# Side-chain swaps in a minibinder against an LpdD-like chaperone-like protein

The target was an LpdD-like chaperone-like domain-containing protein from Eubacteriales.

Target sequence: MEVRGTAVVTGNGIVVHLFGGELPHVGSIVVSQPRPSLQAGGGTSCTSSTLNLVGHKDDELARPVAEMLSRKLNQVVVVVAGVHVDAATAQEIRQLSQHGMGVAKRLLEQITDSG

Starting binder: SNYPTWDDIIKFAKKKAKKAKGVEKKLLELEVKIFEALKKIMDEGDEKAMEELMKAYEEYMEYWAKNFGGDPEEQNEAAADGGMALLQDAMKNQ

All structures and binding effects described here were computed, and none was measured.

## Round 1: Ile9→Ala and Phe35→Met

With Ile9→Ala and Phe35→Met, the binder was predicted to bind more weakly than the starting design, which remained the reference. Both original side chains had rested against target Val26. Alanine hardly reached it, and methionine kept only the contact with target Leu53. Thinner hydrophobic cover over Val26 is a plausible cause, though the binder also moved and the two swaps could not be separated.

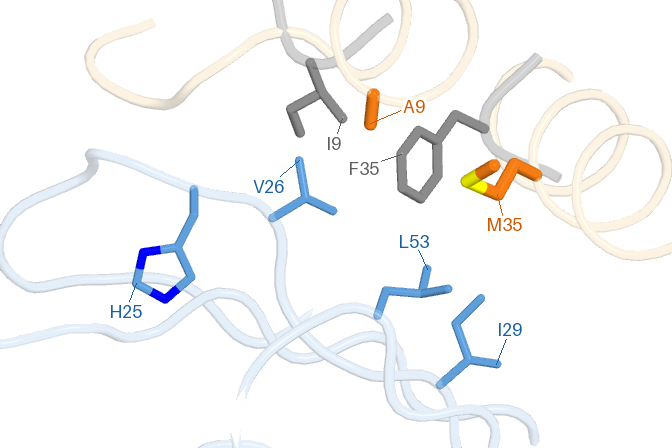
Phe35→Met and Ile9→Ala near target His25, Val26, Ile29 and Leu53, with old side chains in gray, new ones in orange and target residues in blue. In every panel, a dashed line is a polar contact in that particular model; the description keeps to bonds found in a majority of the models.

## Round 2: Pro4→Met and Ile41→Leu

Pairing Pro4→Met with Ile41→Leu sent computed binding sharply down. In the reference, loop residue Pro4 lay against target Phe19 and Pro24, while Ile41 in helix 2 met target Val8 and Val15. The variant could not be placed reliably on the target. Losing proline's rigidity or isoleucine's branching pattern could each have been responsible.

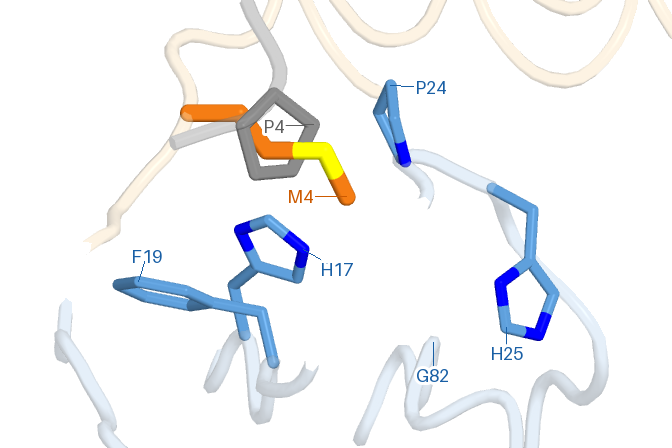
Pro4→Met beside target His17, Phe19, Pro24 and His25.

## Round 3: Leu28→Glu and Leu86→Gln

Leu28→Glu and Leu86→Gln left predicted binding essentially unchanged, and the reference stayed. Neither position, in helices 2 and 4 respectively, touched the target consistently before or after. The binder shifted, but the polar replacements had no interface packing to disrupt.

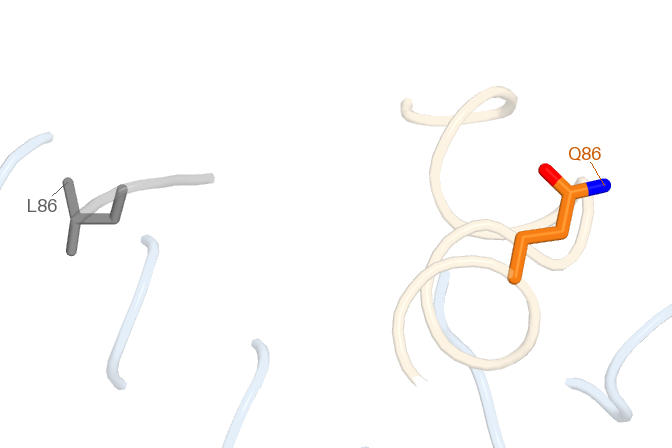
Leu86→Gln, with the old binder laid onto the new pose and no target residue close enough to draw.

## Round 4: Leu87→Ala

Leu87→Ala made no clear difference to computed binding. This helix 4 position had no lasting target contact with either side chain. The binder settled differently and its Glu73 gained a salt bridge to target Arg63, but that brought no evident benefit, and the swap was not kept.

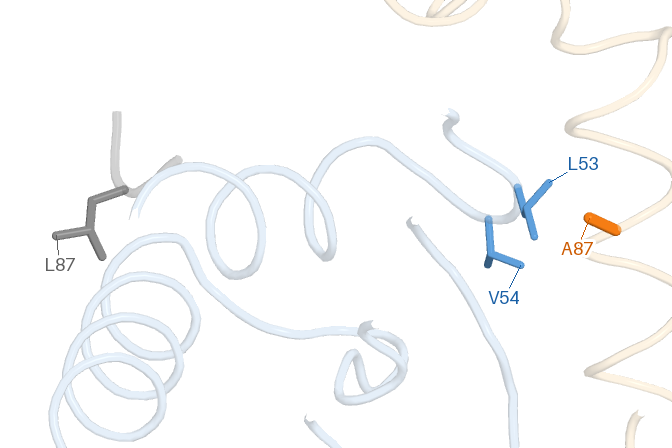
Leu87→Ala near target Leu53 and Val54, with the old binder laid onto the new pose.

## Round 5: Met42→Leu and Tyr57→Trp

The variant carrying Met42→Leu and Tyr57→Trp was predicted to bind more tightly and became the reference. Leu42 in helix 2 preserved methionine's contacts with target Val15 and His17. In helix 3, Tyr57 had covered target Ile29, Val31, Ser49 and Leu51. Tryptophan covered these and also reached Thr50, retaining a hydrogen bond to Ser49 while giving up the one to its backbone.

The broader indole ring may have suited this largely hydrophobic stretch of strands, although leucine could also have contributed. As the binder resettled, its Trp6 traded target His17 for Val80, and its Phe35 traded target Val26 for Ile29.

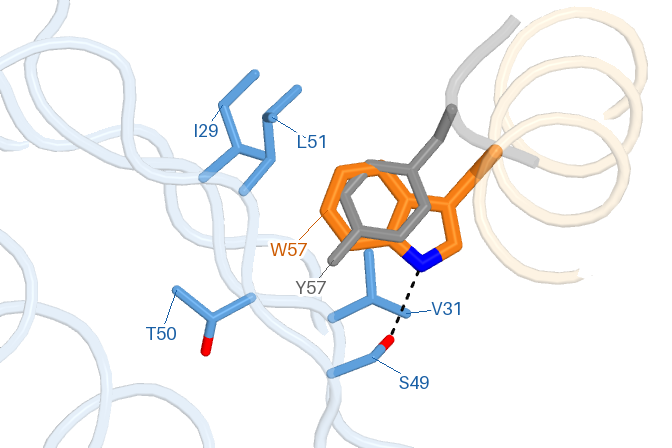
Tyr57→Trp among target Ile29, Val31, Ser49, Thr50 and Leu51.

## Round 6: Leu53→Val and Ala79→Gln

Predicted binding was reduced by Leu53→Val together with Ala79→Gln. The binder's Leu53, in helix 3, had sat against target Val78, which the shorter valine only grazed. Gln79 brushed target Asn52 from a loop position where alanine had made no regular contact. The weakened hydrophobic contact looked the likelier cause, but this pair alone could not establish that.

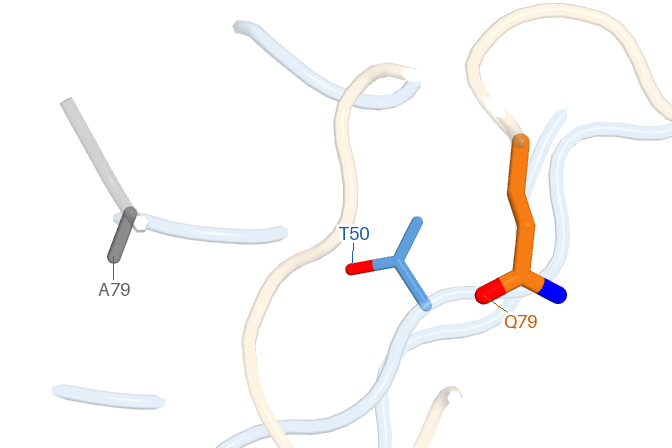
Ala79→Gln near target Thr50, with the old binder laid onto the new pose.

## Round 7: Ile41→Glu and Asn76→Asp

Ile41→Glu combined with Asn76→Asp was predicted to diminish binding severely, and no trustworthy bound arrangement emerged. Ile41 had been nestled against target Val8 and Val15, whereas loop residue Asn76 had no consistent partner. Burying a carboxylate against valines costs its hydration and offers nothing to pair with, so Glu41 was the stronger suspect.

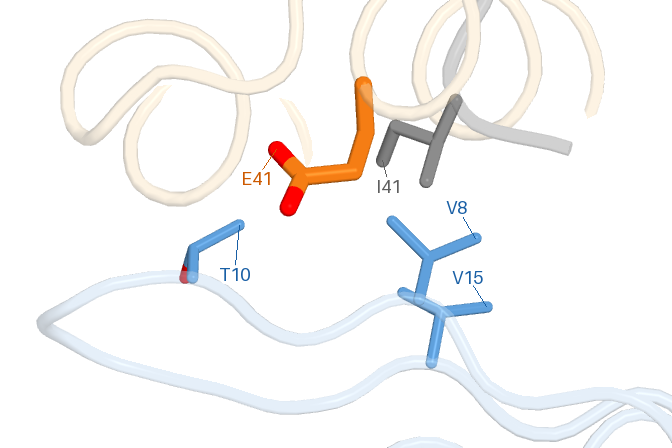
Ile41→Glu beside target Val8, Thr10 and Val15.

## Round 8: Ala79→Gln

With Ala79→Gln alone, computed binding stayed about level, and the reference was retained. Glutamine again made only a glancing contact with target Asn52. Its neutrality here pointed to Leu53→Val as the source of the loss in round 6, suggesting that the binder needed leucine's length to reach target Val78.

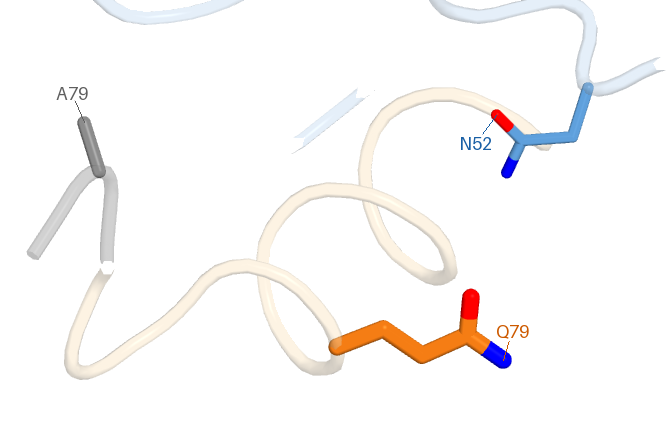
Ala79→Gln near target Asn52, with the old binder laid onto the new pose.

## Round 9: Ala80→Val

Ala80→Val was predicted to boost binding, and it joined Leu42 and Trp57 in the reference. Neither side chain at this helix 4 position held a contact with the target, so the effect was probably indirect. In the adjusted complex, binder Tyr3 gained packing and a hydrogen bond with target His84, and binder Gln75 came to rest against target Thr50. The contacts did not reveal how valine brought this about.

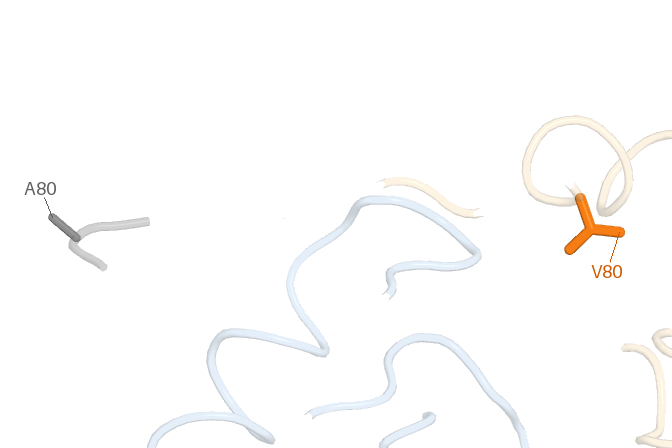
Ala80→Val, with the old binder laid onto the new pose and no target residue within drawing range.

## Round 10: Glu74→Val and Glu77→Ser

After Glu74→Val and Glu77→Ser, predicted binding was about the same, so neither was adopted. Both loop glutamates had only skimmed the target. Val74 now leaned on target Thr50, while Ser77 met target Leu51 and Leu53 and formed a backbone hydrogen bond with Asn52.

Binder Glu73 and Gln75 also gained backbone bonds to that target strand. However, Gln75 lost its packing against Thr50 and its earlier hydrogen bonds to target Asn52 and Asp59. The loop seemed to have exchanged one grip for a comparable one.

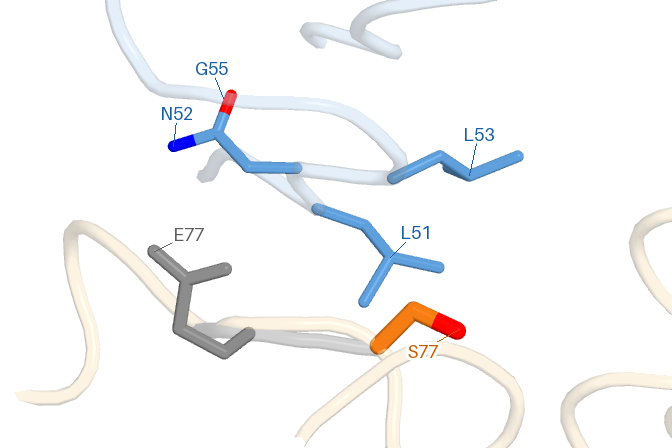
Glu77→Ser alongside target Leu51, Asn52, Leu53 and Gly55.

## Round 11: Met61→Glu

Computed binding went down with Met61→Glu. In the reference, this helix 3 methionine lay against target Ser49. Glutamate formed a hydrogen bond to that serine instead, while binder Gln75 lost its hold on target Thr50, Asn52 and Asp59. The new bond apparently did not make up for the lost packing and the disturbed loop.

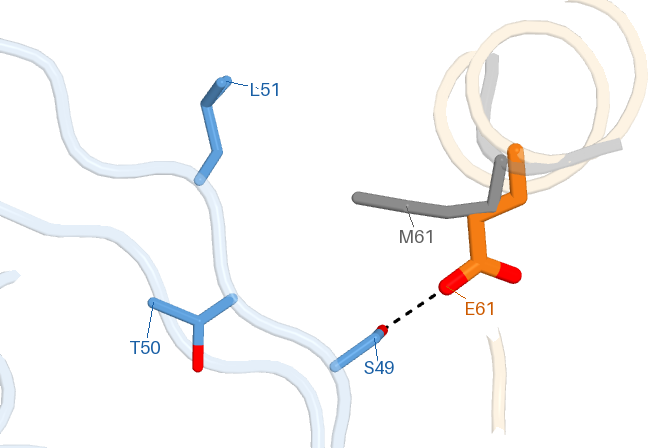
Met61→Glu next to target Ser49, Thr50 and Leu51.

## Round 12: Phe35→Tyr and Leu42→Phe

A binder with Phe35→Tyr and Leu42→Phe was predicted to bind far more weakly. Phe35 had pressed against target Ile29 and Leu53, which tyrosine scarcely reached. Phe42 kept target Val15 and His17 and added Val8 and Val16, but lost leucine's contact with target Val80. The binder moved, and its Tyr3 left target His25 and His84. A hydroxyl on a nonpolar patch or excess bulk at position 42 might each have spoiled the fit.

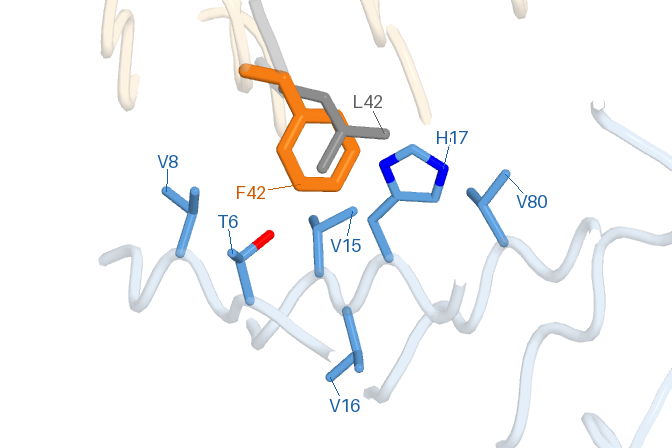
Leu42→Phe among target Val8, Val15, Val16, His17 and Val80.

## Round 13: Tyr3→Thr and Trp57→Ile

Tyr3→Thr and Trp57→Ile together reduced predicted binding. Threonine lost tyrosine's contacts with target His25 and His84 and merely brushed target Arg4. Of tryptophan's broad footprint, isoleucine kept only target Val31, and it could not donate the hydrogen bond to Ser49. Binder Phe35 and Leu38 also came away from target Ile29. Removing either aromatic ring could plausibly have caused the decline.

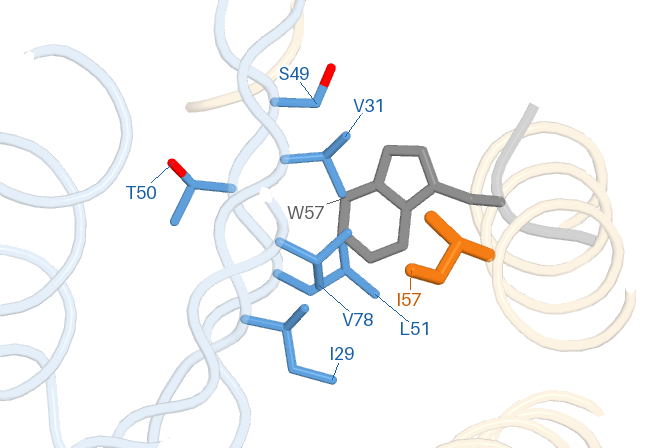
Trp57→Ile facing target Ile29, Val31, Ser49, Thr50, Leu51 and Val78.

## Round 14: Tyr3→Val and Glu47→Leu

The combination of Tyr3→Val and Glu47→Leu was predicted to diminish binding. Valine still touched target His25 and His84 but could not hydrogen-bond to the latter. Leu47, in helix 3, met target Thr10 just as glutamate had. Binder Gln75 also lost its contacts with target Thr50, Asn52 and Asp59. The missing His84 bond offered one explanation, although neither swap was isolated.

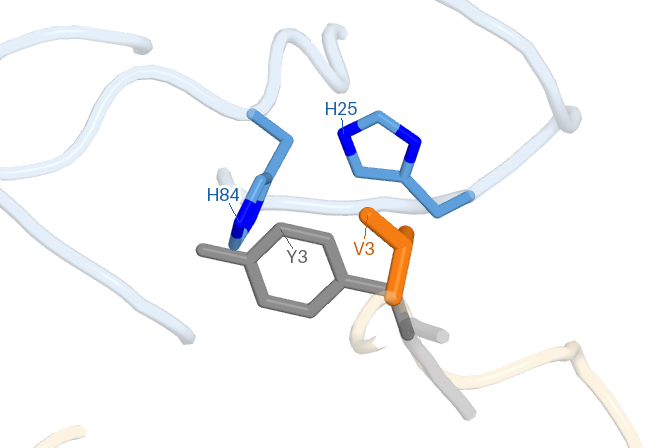
Tyr3→Val beside target His25 and His84.

## Round 15: Glu51→Tyr

Glu51→Tyr lowered computed binding. The helix 3 glutamate had lightly touched target Asn12, and tyrosine found no regular partner. With the binder repositioned, its Tyr3 moved from target His25 and His84 to Pro24. That distant change may have mattered, since the small local loss explained little.

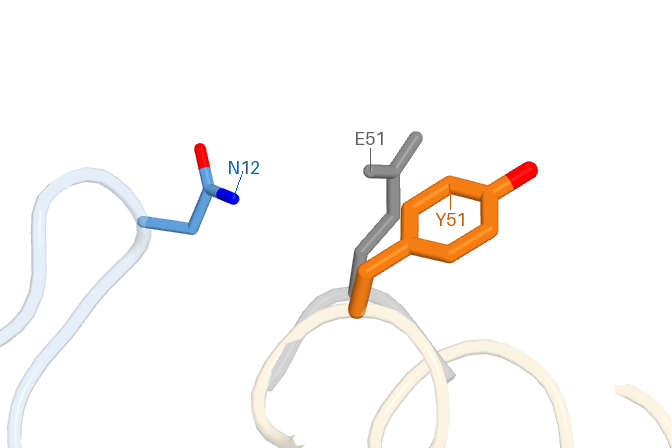
Glu51→Tyr near target Asn12.

## Round 16: Met61→Leu

With Met61→Leu, predicted binding was greatly reduced. Leucine touched target Ser49 as methionine had, so the local contact did not account for the result. Elsewhere, binder Glu73 lost its salt bridge to target Arg63, and binder Gln75 parted from target Thr50 and Asn52. Since glutamate had also unsettled this loop, methionine's combination of a nonpolar and unbranched chain may have been what let the loop sit well.

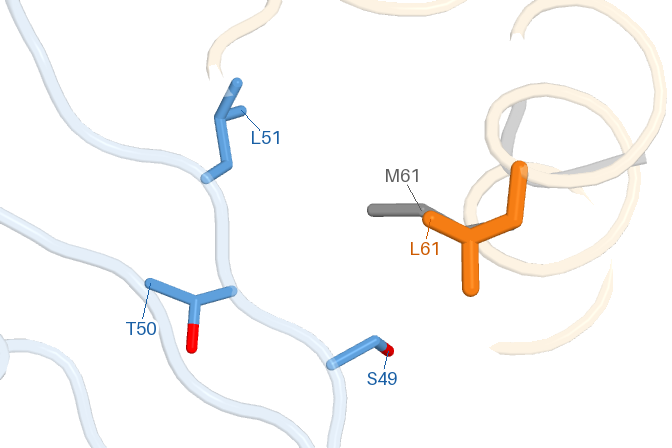
Met61→Leu next to target Ser49, Thr50 and Leu51.

## Round 17: Ala78→Asn

The Ala78→Asn variant was predicted to bind more weakly. This loop alanine had tucked against target Leu51 and Leu53, with a backbone hydrogen bond to target Asn52. Asparagine maintained none of these, and binder Tyr3 also lost target His25 and His84. A larger, polar side chain probably kept the backbone from approaching so closely between the leucines.

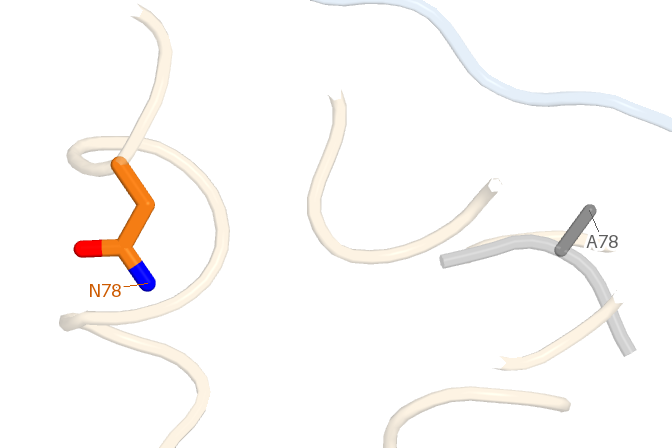
Ala78→Asn, with the old binder laid onto the new pose and no target residue near enough to show.

## Round 18: Ile41→Phe

Computed binding fell steeply with Ile41→Phe. Isoleucine had fitted against target Val8 and Val15, but the phenylalanine variant yielded no dependable complex. Here position 41 changed alone, so hydrophobicity was evidently not enough. The similar results with leucine and glutamate, each accompanied by another swap, were consistent with a site that needed isoleucine's particular shape.

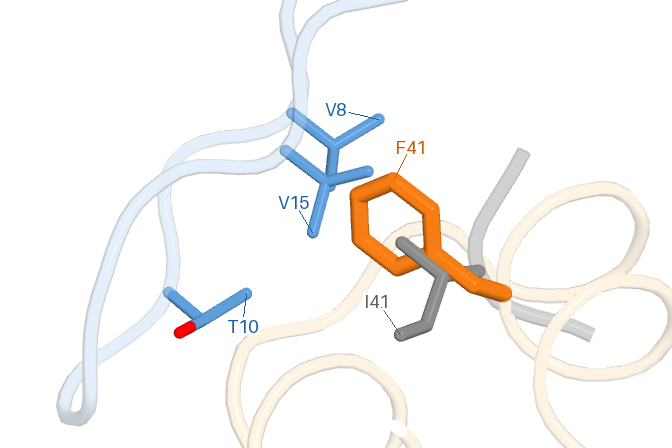
Ile41→Phe near target Val8, Thr10 and Val15, with the variant laid onto the earlier design's pose.

## The overall best design

The round 9 reference, carrying Met42→Leu, Tyr57→Trp and Ala80→Val, finished best. It was predicted to bind far more tightly than the starting design, with a confidently modelled interface.

Final binder: SNYPTWDDIIKFAKKKAKKAKGVEKKLLELEVKIFEALKKILDEGDEKAMEELMKAWEEYMEYWAKNFGGDPEEQNEAAVDGGMALLQDAMKNQ

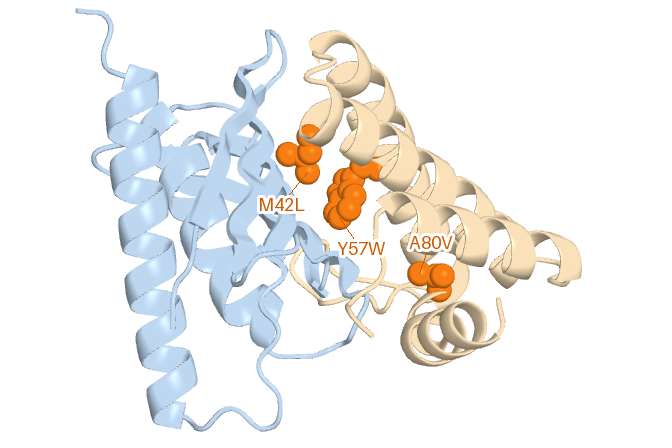
The whole final complex, with the target in pale blue, the binder in pale orange and side chains that differ from the start as orange spheres.

## What this target wants from a binder

The predictions favored closely fitted hydrophobic side chains from helices 2 and 3 across the target's strands. These included Ile41 against target Val8 and Val15, Leu42 against target Val15, His17 and Val80, and Leu53 reaching target Val78. Trp57 supplied a broad ring over target Ile29, Val31 and Leu51, plus a hydrogen bond to Ser49. Phe35 covered target Ile29 and Leu53, and Ile9 covered target Val26. Binder Trp6, Leu38, Met50, Met54 and Tyr60 also contributed contacts but were never varied.

Around this core, the models favored Tyr3 at the target's histidines, flexible Met61 by target Ser49, and small Ala78 between target Leu51 and Leu53. The loop containing Ala78 also bonded to the target's backbone, and its Glu73 and Gln75 engaged target Arg63, Asn52 and Asp59. Valine was preferred over alanine at binder position 80 despite making no direct contact.

The predictions argued most clearly against phenylalanine at binder position 41, leucine or glutamate at 61, asparagine at 78 and tyrosine at 51. Paired swaps also cautioned against shortening positions 3, 9, 53 and 57, replacing Phe35, or enlarging Leu42. Positions 28, 79, 86 and 87 tolerated the changes tried. Overall, the predictions favored matching shape over simply adding bulk or a hydrogen bond.